# Side-chain choices in a minibinder for a Nocardia DUF4254 protein

The target is a DUF4254 domain-containing protein from Nocardia.

Target sequence: MTTTAVPDLAWPSQDSLLLAIRGQHIGRHPITRWAYQLGVVHTLLLDQPATVGIGCRRDRLVTAIDRWLRERAPAPHPNARPCPESVGALVDRIAAMQVRAFRLLMTRAADDPEVHDSWTSLAVLVEAYNDLVTGIDHRIYHLHTPQP

Starting minibinder: NGEKEKEVKFTFKKLFILAEQQKNPKMRRIYAYPLVLHLVYEKMEYFTQEEFKKMAKKVAKDIGLEKYLPIVNEIIDEIFA

This is the structural model for those sequences.
């Protein structure tokens, strides 16, 4: 059963994250709100790559996610390992791939291998998000330190 | 809405083909949920819940991929709930 109240940290589900990136349902969670903005950033990168400050905007969003989590994540176990990557960086990679995957699906032939490949890559990233969330919630991981 | 119906059916066809190509069966919902939601939100002003389900069924039957219809119907029902 999953009358799952949102966990204490309130991680967005994979579905909520993906909907937010597309702007289709943003929700109240700060992570999904930042994920929505990353979706906008990556859409601009595809359509108007010369947009002034787009890289800086992207970096600030990644940092915002990681900062929010640092303030709220459960204390790790003494034996916890560092996360393999920051959550903000992973959400950014998911946003980039989802924007690309949807663009390919809508503009290419149904059997174009690029469509399949992009959606396979997206699936790998989403599973990484689920693993990262689980590891942090079970206090197996330290959060990745977002140094320079 | 003949043109809009063709667009919906074409997208469902791509979804079913994508689902068949995926190697990991438990990842199919990860792909299907955002695609179906995108399609429904773009076209819900033209079609009802039942019309979406009929179009999905027709496409799945036409291309022999009916095994993926239950998850698509489940997602459509969730969106309209």
């Amino acid at each position: 059963m999953t009358t799952t109240a949102v966990p204490d940290l309130a991680w967005p589900s994979q579905d909520s994250l993906l909907l937010a990136i597309r702007g289709q349902h943003i929700g109240r969670h700060p992570i999904t709100r930042w994920a929505y903005q990353l979706g906008v950033v990556h859409t601009l990168l595809l359509d108007q790559p010369a947009t002034v400050g787009i890289g800086c905007r992207r970096d600030r969003l990644v940092t915002a996610i990681d900062r929010w989590l640092r303030e709220r994540a459960p204390a790790p176990h003494p034996n916890a390992r560092p996360c393999p990557e920051s959550v903000g960086a992973l959400v950014d990679r998911i946003a980039a791939m989802q924007v690309r995957a949807f663009r390919l699906l809508m503009t290419r032939a149904a059997d174009d291998p690029e469509v399949h490949d992009s959606w396979t890559s997206l699936a790998v990233l989403v599973e990484a998000y689920n693993d990262l969330v689980t590891g942090i919630d079970h206090r197996i991981y330290h959060l990745h330190t977002p140094q320079p | 809405n003949g043109e809009k119906e063709k667009e919906v059916k074409f997208t469902f066809k791509k979804l079913f083909i994508l689902a068949e190509q995926q190697k990991n069966p438990k990842m199919r919902r990860i792909y299907a949920y955002p695609l179906v939601l995108h399609l429904v939100y773009e076209k819900m002003e033209y079609f009802t819940q039942e019309e979406f389900k009929k179009m999905a069924k027709k496409v799945a039957k036409d291309i022999g991929l009916e095994k993926y219809l239950p998850i698509v119907n489940e997602i459509i029902d969730e969106i309209f709930a």

Every structure and every effect on binding described here is a computer model's prediction, not a measurement.

## 1. L18N, R29L and Y33F

What happens when the binder takes L18N in helix 1, with R29L and Y33F in helix 2? Computed binding goes down, and the starting design remains the template for the next candidate.

In the template, binder Leu18 rests against target His116 and Trp119, binder Arg29 forms a salt bridge with target Asp15, and binder Tyr33 lies against target Asp15 and Leu19. The model cannot place this candidate reliably, so lost packing and lost charge pairing are only possible causes.

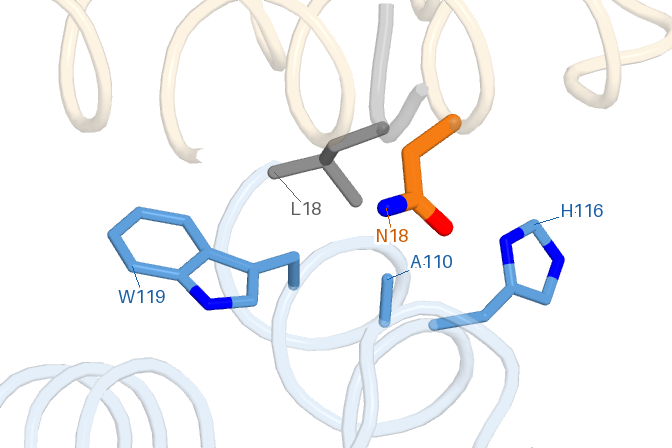
L18N, with the old side chain in gray, the new one in orange, and target Ala110, His116 and Trp119 in blue. Here and below, any dashes link polar atoms that lie close in one sampled model; the discussion ignores those that don't recur across predictions.

## 2. M27L, I30Q and L35I

How do M27L, I30Q and L35I fare together in helix 2? They are predicted to improve binding greatly, and this candidate becomes the template.

Binder position 30 trades packing against target Gln14 and Val126 for a hydrogen bond to target Glu127, suggesting that an amide suits this partly polar spot. Binder Leu27 gives up methionine's contacts with target Ala123 and Glu127, while binder Ile35 keeps target Leu105 and Trp119 but loses Phe102. No single substitution can be given the credit.

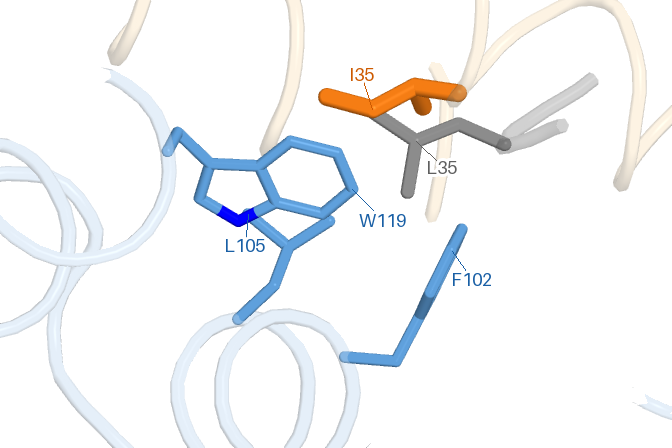
L35I beside target Phe102, Leu105 and Trp119.

## 3. F10K, T11F and H38F

What about F10K and T11F in helix 1, combined with H38F in helix 2? The candidate ranks about level with the template, which stays.

Binder Lys10 lets go of target Met106, while binder Phe11 keeps that contact and adds target Phe102. At binder position 38, phenylalanine loses histidine's side-chain hydrogen bonds to target Gln24 and Gln98 but reaches Trp119. Gains and losses may cancel.

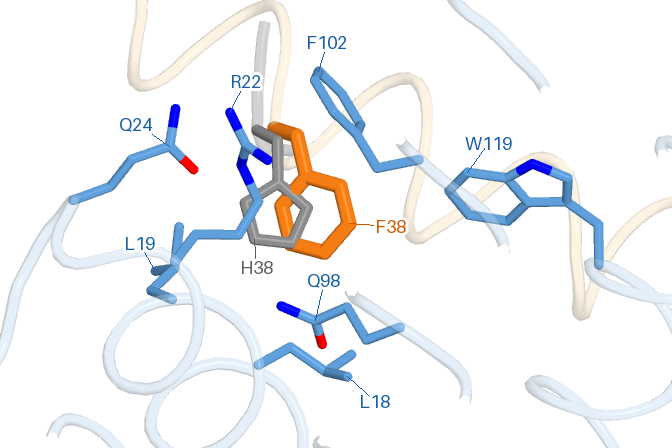
H38F among target Leu18, Arg22, Gln24, Gln98, Phe102 and Trp119.

## 4. Y41N

Does Y41N, a smaller side chain in helix 2, make a difference? By the model, this candidate is less likely to bind, and it is set aside.

Binder Asn41 touches target Leu19 and Gln24 just as tyrosine does, but a small amide probably covers the leucine less well than a ring. Elsewhere, binder Gln22 and Tyr31 lose interactions with target His116, although binder Lys26 gains a salt bridge to target Glu127.

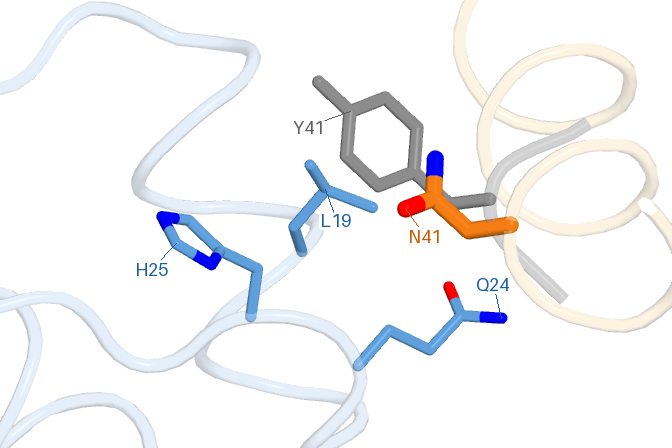
Y41N with target Leu19, Gln24 and His25.

## 5. F10Y

What does one added hydroxyl, F10Y in helix 1, do? It is predicted to impair binding, so phenylalanine stays.

Binder Phe10 sits against target Met106, which tyrosine only grazes, and binder His38 loses contact with target Leu18. The more polar ring may be a poorer partner for a greasy methionine.

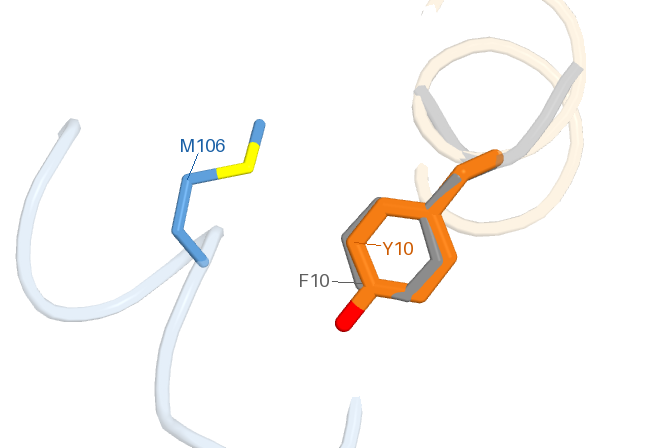
F10Y next to target Met106.

## 6. I35V

And if I35V trims one carbon from a helix 2 side chain? The candidate ranks lower, leaving the template unchanged.

Both residues touch target Leu105 and Trp119, so the contacts alone do not explain the drop. The shorter valine may fill this hydrophobic space less snugly.

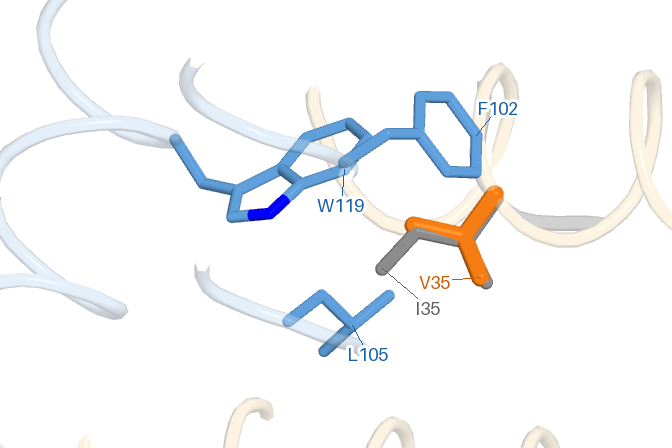
I35V facing target Phe102, Leu105 and Trp119.

## 7. E42F

What follows when E42F swaps an acid for an aromatic ring in helix 2? Computed binding falls sharply, and the substitution is dropped.

Either side chain only brushes target Gln24. Binder Tyr41 gains target His25 and binder His38 loses target Leu18, but these shifts hardly explain so large an effect. Perhaps a bulky hydrophobic group is ill suited to this polar edge.

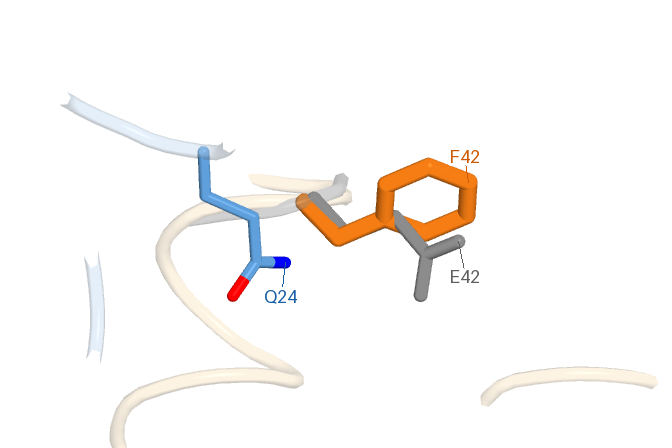
E42F near target Gln24.

## 8. Y31L

How does the complex respond to Y31L in helix 2? The substitution is predicted to stabilize it and joins the template.

Binder Tyr31 hydrogen-bonds to target His116 and Thr120 and lies against Trp119, whereas leucine keeps only the tryptophan contact. Neighbours adjust too, with binder Lys14 reaching target Ala110 and binder Phe10 leaving target Met106. A compact hydrophobic residue may seat the helix well enough to outweigh the lost hydrogen bonds.

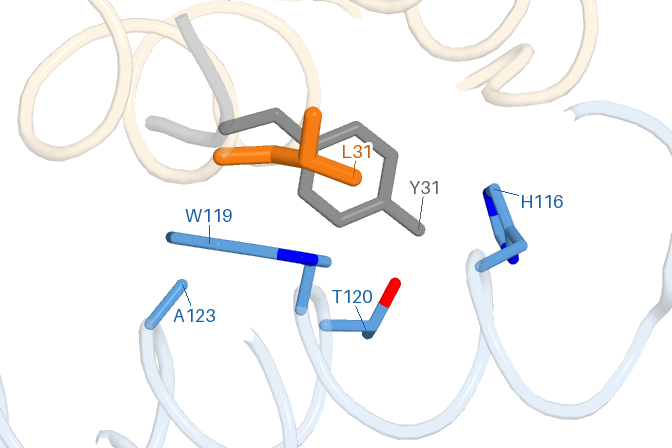
Y31L with target His116, Trp119, Thr120 and Ala123.

## 9. Q22Y, I35Y and L37V

Where does a candidate land with Q22Y in the loop, plus I35Y and L37V in helix 2? It ranks far below the template and is discarded.

In the template, binder Gln22 touches target His116, binder Ile35 meets target Trp119, and binder Leu37 covers target Asp15, Leu18 and Leu19. The tyrosines might crowd the interface while valine falls short, but there is no trustworthy pose to check this against.

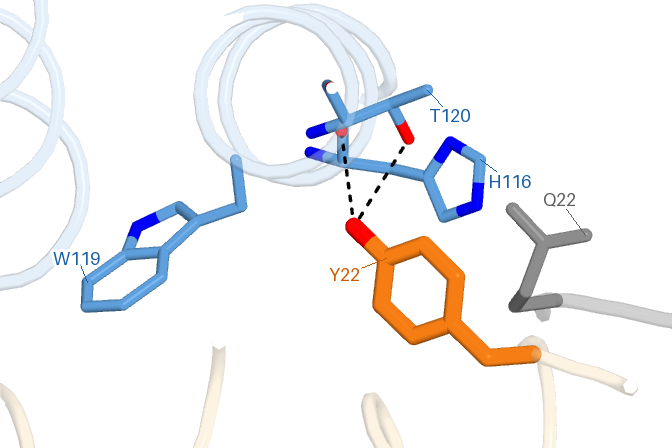
Q22Y alongside target His116, Trp119 and Thr120.

## 10. Q22S

What if the same loop position takes Q22S alone? Computed binding is about the same, and the template keeps glutamine.

Binder Ser22 hydrogen-bonds to target His116, replacing glutamine's packing there. Either polar side chain seems able to serve this site.

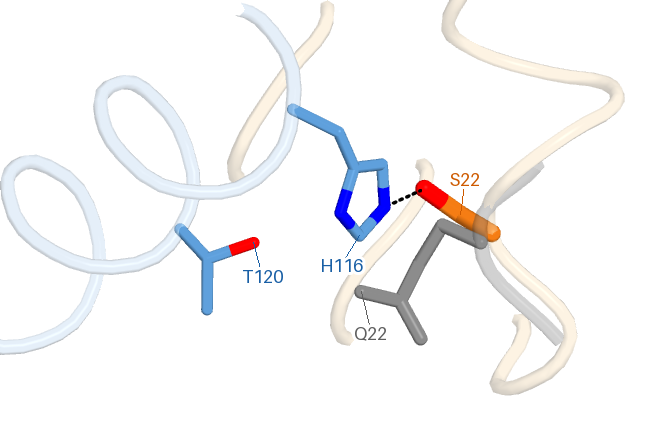
Q22S with target His116 and Thr120.

## 11. I35M

How does I35M, a flexible, unbranched side chain in helix 2, compare? The model finds it about as likely to bind, so isoleucine remains.

Binder Met35 touches target Leu105 as well as Trp119, while isoleucine in the current template touches only the latter. Taken with the valine result, this suggests that sufficient hydrophobic bulk matters more than exact shape.

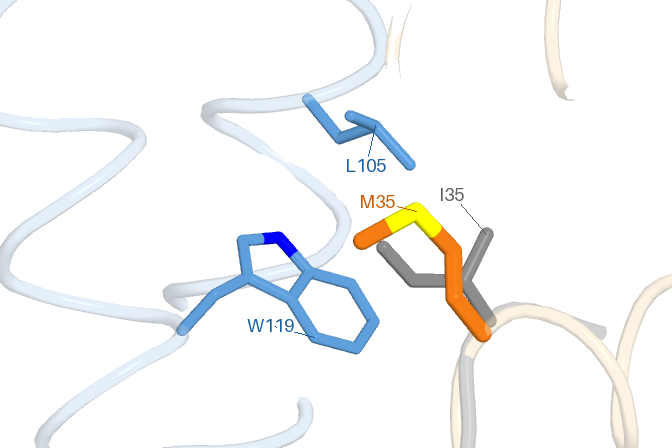
I35M beside target Leu105 and Trp119.

## 12. E42Q

Does it matter if E42Q removes a charge from helix 2? The ranking hardly moves, and the template stands.

Like glutamate, binder Gln42 only skims target Gln24. The charge appears dispensable, so the penalty for E42F more plausibly comes from the ring's bulk or hydrophobicity.

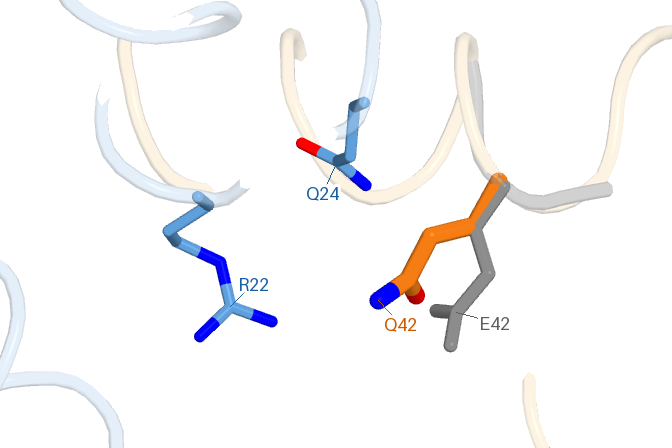
E42Q near target Arg22 and Gln24.

## 13. Q21N, L37Y and H38I

What comes of Q21N in helix 1, with L37Y and H38I in helix 2? Together they are predicted to destabilize the complex severely, and none is kept.

Binder Ile38 retains packing with target Leu18, Arg22 and Phe102 but lacks histidine's hydrogen bonds to target Gln24 and Gln98. Binder Tyr37 loses target Leu18, and binder position 21 shifts from target His116 to Asp111. The missing hydrogen bonds are a plausible cause, though their effect is not isolated.

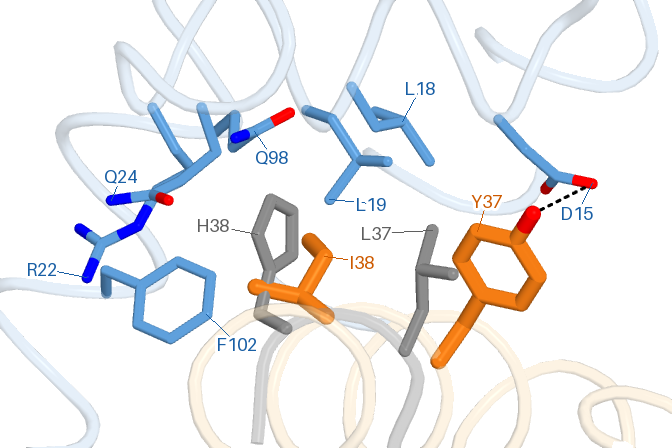
H38I and L37Y among target Asp15, Leu18, Leu19, Arg22, Gln24, Gln98 and Phe102.

## 14. Q30I, L31Y and H38F

What if Q30I and L31Y restore starting residues in helix 2, alongside H38F? By the model, this candidate is far less likely to bind, and the template holds.

Binder Ile30 touches target Ala123 but cannot hydrogen-bond to Glu127, and binder Phe38 again forfeits the side-chain bonds to target Gln24 and Gln98. Binder Tyr31 still meets target Trp119, yet reverses a favorable substitution. Since H38F also appears in the neutral candidate 3, it may not be the main cause.

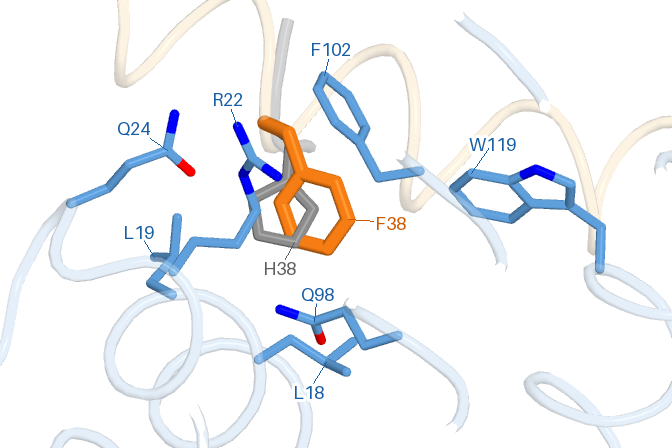
H38F with target Leu18, Arg22, Gln24, Gln98, Phe102 and Trp119.

## 15. L18T, Q22N and Y41V

How does the binder handle L18T in helix 1, Q22N in the loop and Y41V in helix 2? Computed binding drops steeply, so these go no further.

In the template, binder Leu18 contacts target Val115 and His116, binder Gln22 shares that histidine, and binder Tyr41 covers target Leu19. Each replacement is smaller and might thin the packing, but the model settles on no reliable arrangement.

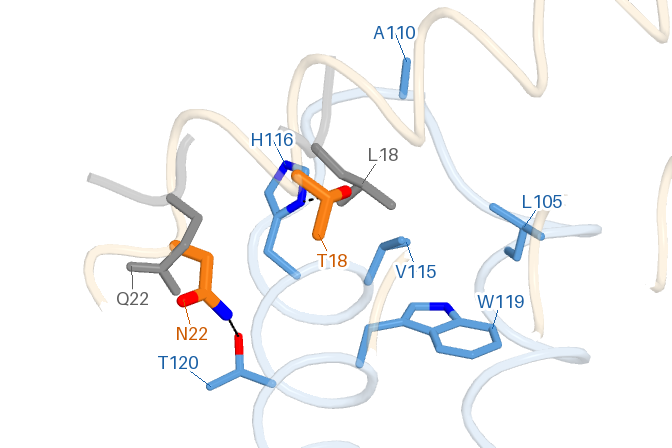
L18T and Q22N near target Val115, His116, Trp119 and Thr120.

## 16. K14W, I17M and L31S

What should we expect from K14W and I17M in helix 1, with L31S in helix 2? They are predicted to impair binding heavily and are left behind.

Binder Lys14 hydrogen-bonds to the target backbone at Leu105 and Arg108, binder Ile17 touches target Ala110, and binder Leu31 leans on target Trp119. Tryptophan is unlikely to reproduce lysine's bonds, and serine offers little hydrophobic surface. Both explanations are inferences, as the candidate's placement is uncertain.

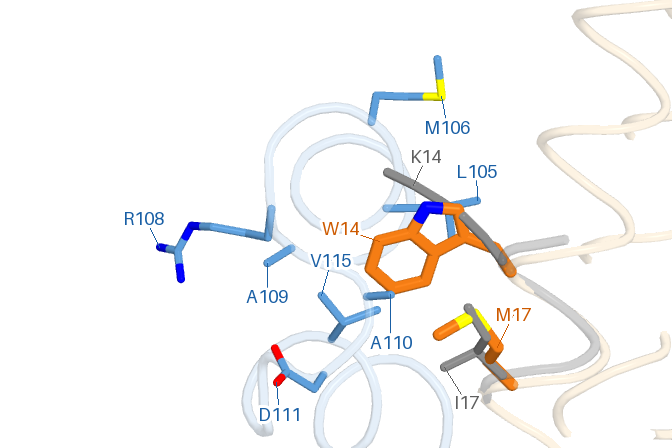
K14W and I17M beside target Leu105, Arg108 and Ala110.

## 17. P34I

What does P34I do within helix 2? Computed binding goes up substantially, and this candidate becomes the template.

Binder Pro34 touches only target Trp119, whereas isoleucine reaches a hydrophobic cluster of target Leu18, Phe102, Trp119, Leu122 and Val126. Filling that space probably explains the gain. Replacing proline also restores a backbone NH, which may steady the helix.

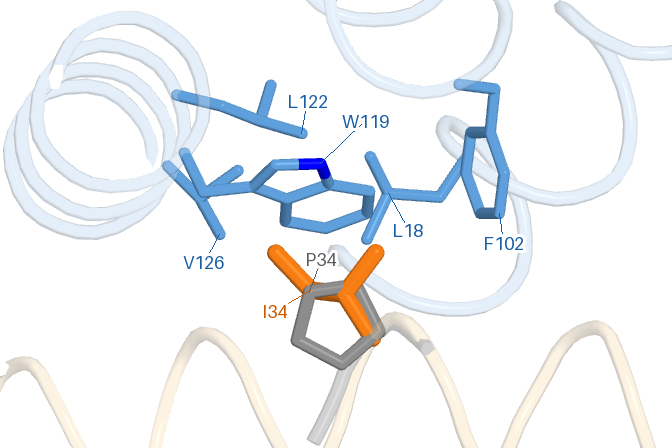
P34I among target Leu18, Phe102, Trp119, Leu122 and Val126.

## What the predictions favor

Candidate 17 is the best overall. It carries M27L, I30Q, Y31L, P34I and L35I, ranks far above the start and has a confidently predicted interface.

Final sequence: NGEKEKEVKFTFKKLFILAEQQKNPKLRRQLAYIIVLHLVYEKMEYFTQEEFKKMAKKVAKDIGLEKYLPIVNEIIDEIFA

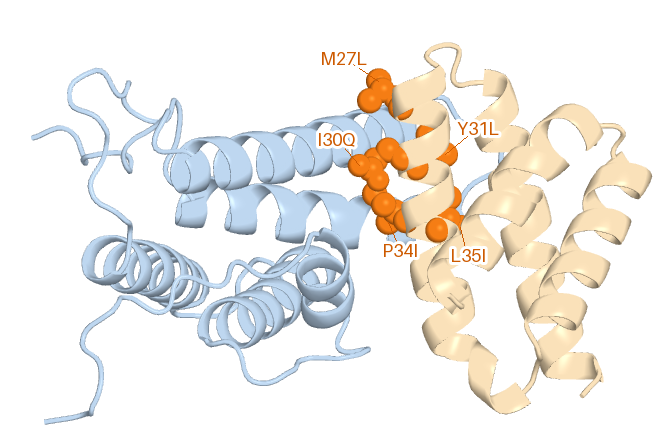
The whole final complex, with the target pale blue, the binder pale orange and side chains that differ from the start as orange spheres.

The predictions favor medium-sized hydrophobic side chains on helix 2 around target Trp119: leucine at binder position 31, isoleucine at 34, and isoleucine or methionine at 35. Flanking rings also help, with binder Phe10 against target Met106 and binder Tyr41 against target Leu19.

Around this core, binder Lys14 hydrogen-bonds to the target backbone, binder Gln30 to target Gln14 and Glu127, and binder His38 to target Gln24 and Gln98, while binder Leu18 and Leu37 extend the packing. These look worth keeping, though they change only in combined substitutions. Binder position 22 tolerates serine, and position 42 glutamine.

On the binder, the predictions argue against proline at 34, tyrosine at 10 or 31, shrinking to valine at 35 or asparagine at 41, and phenylalanine at 42.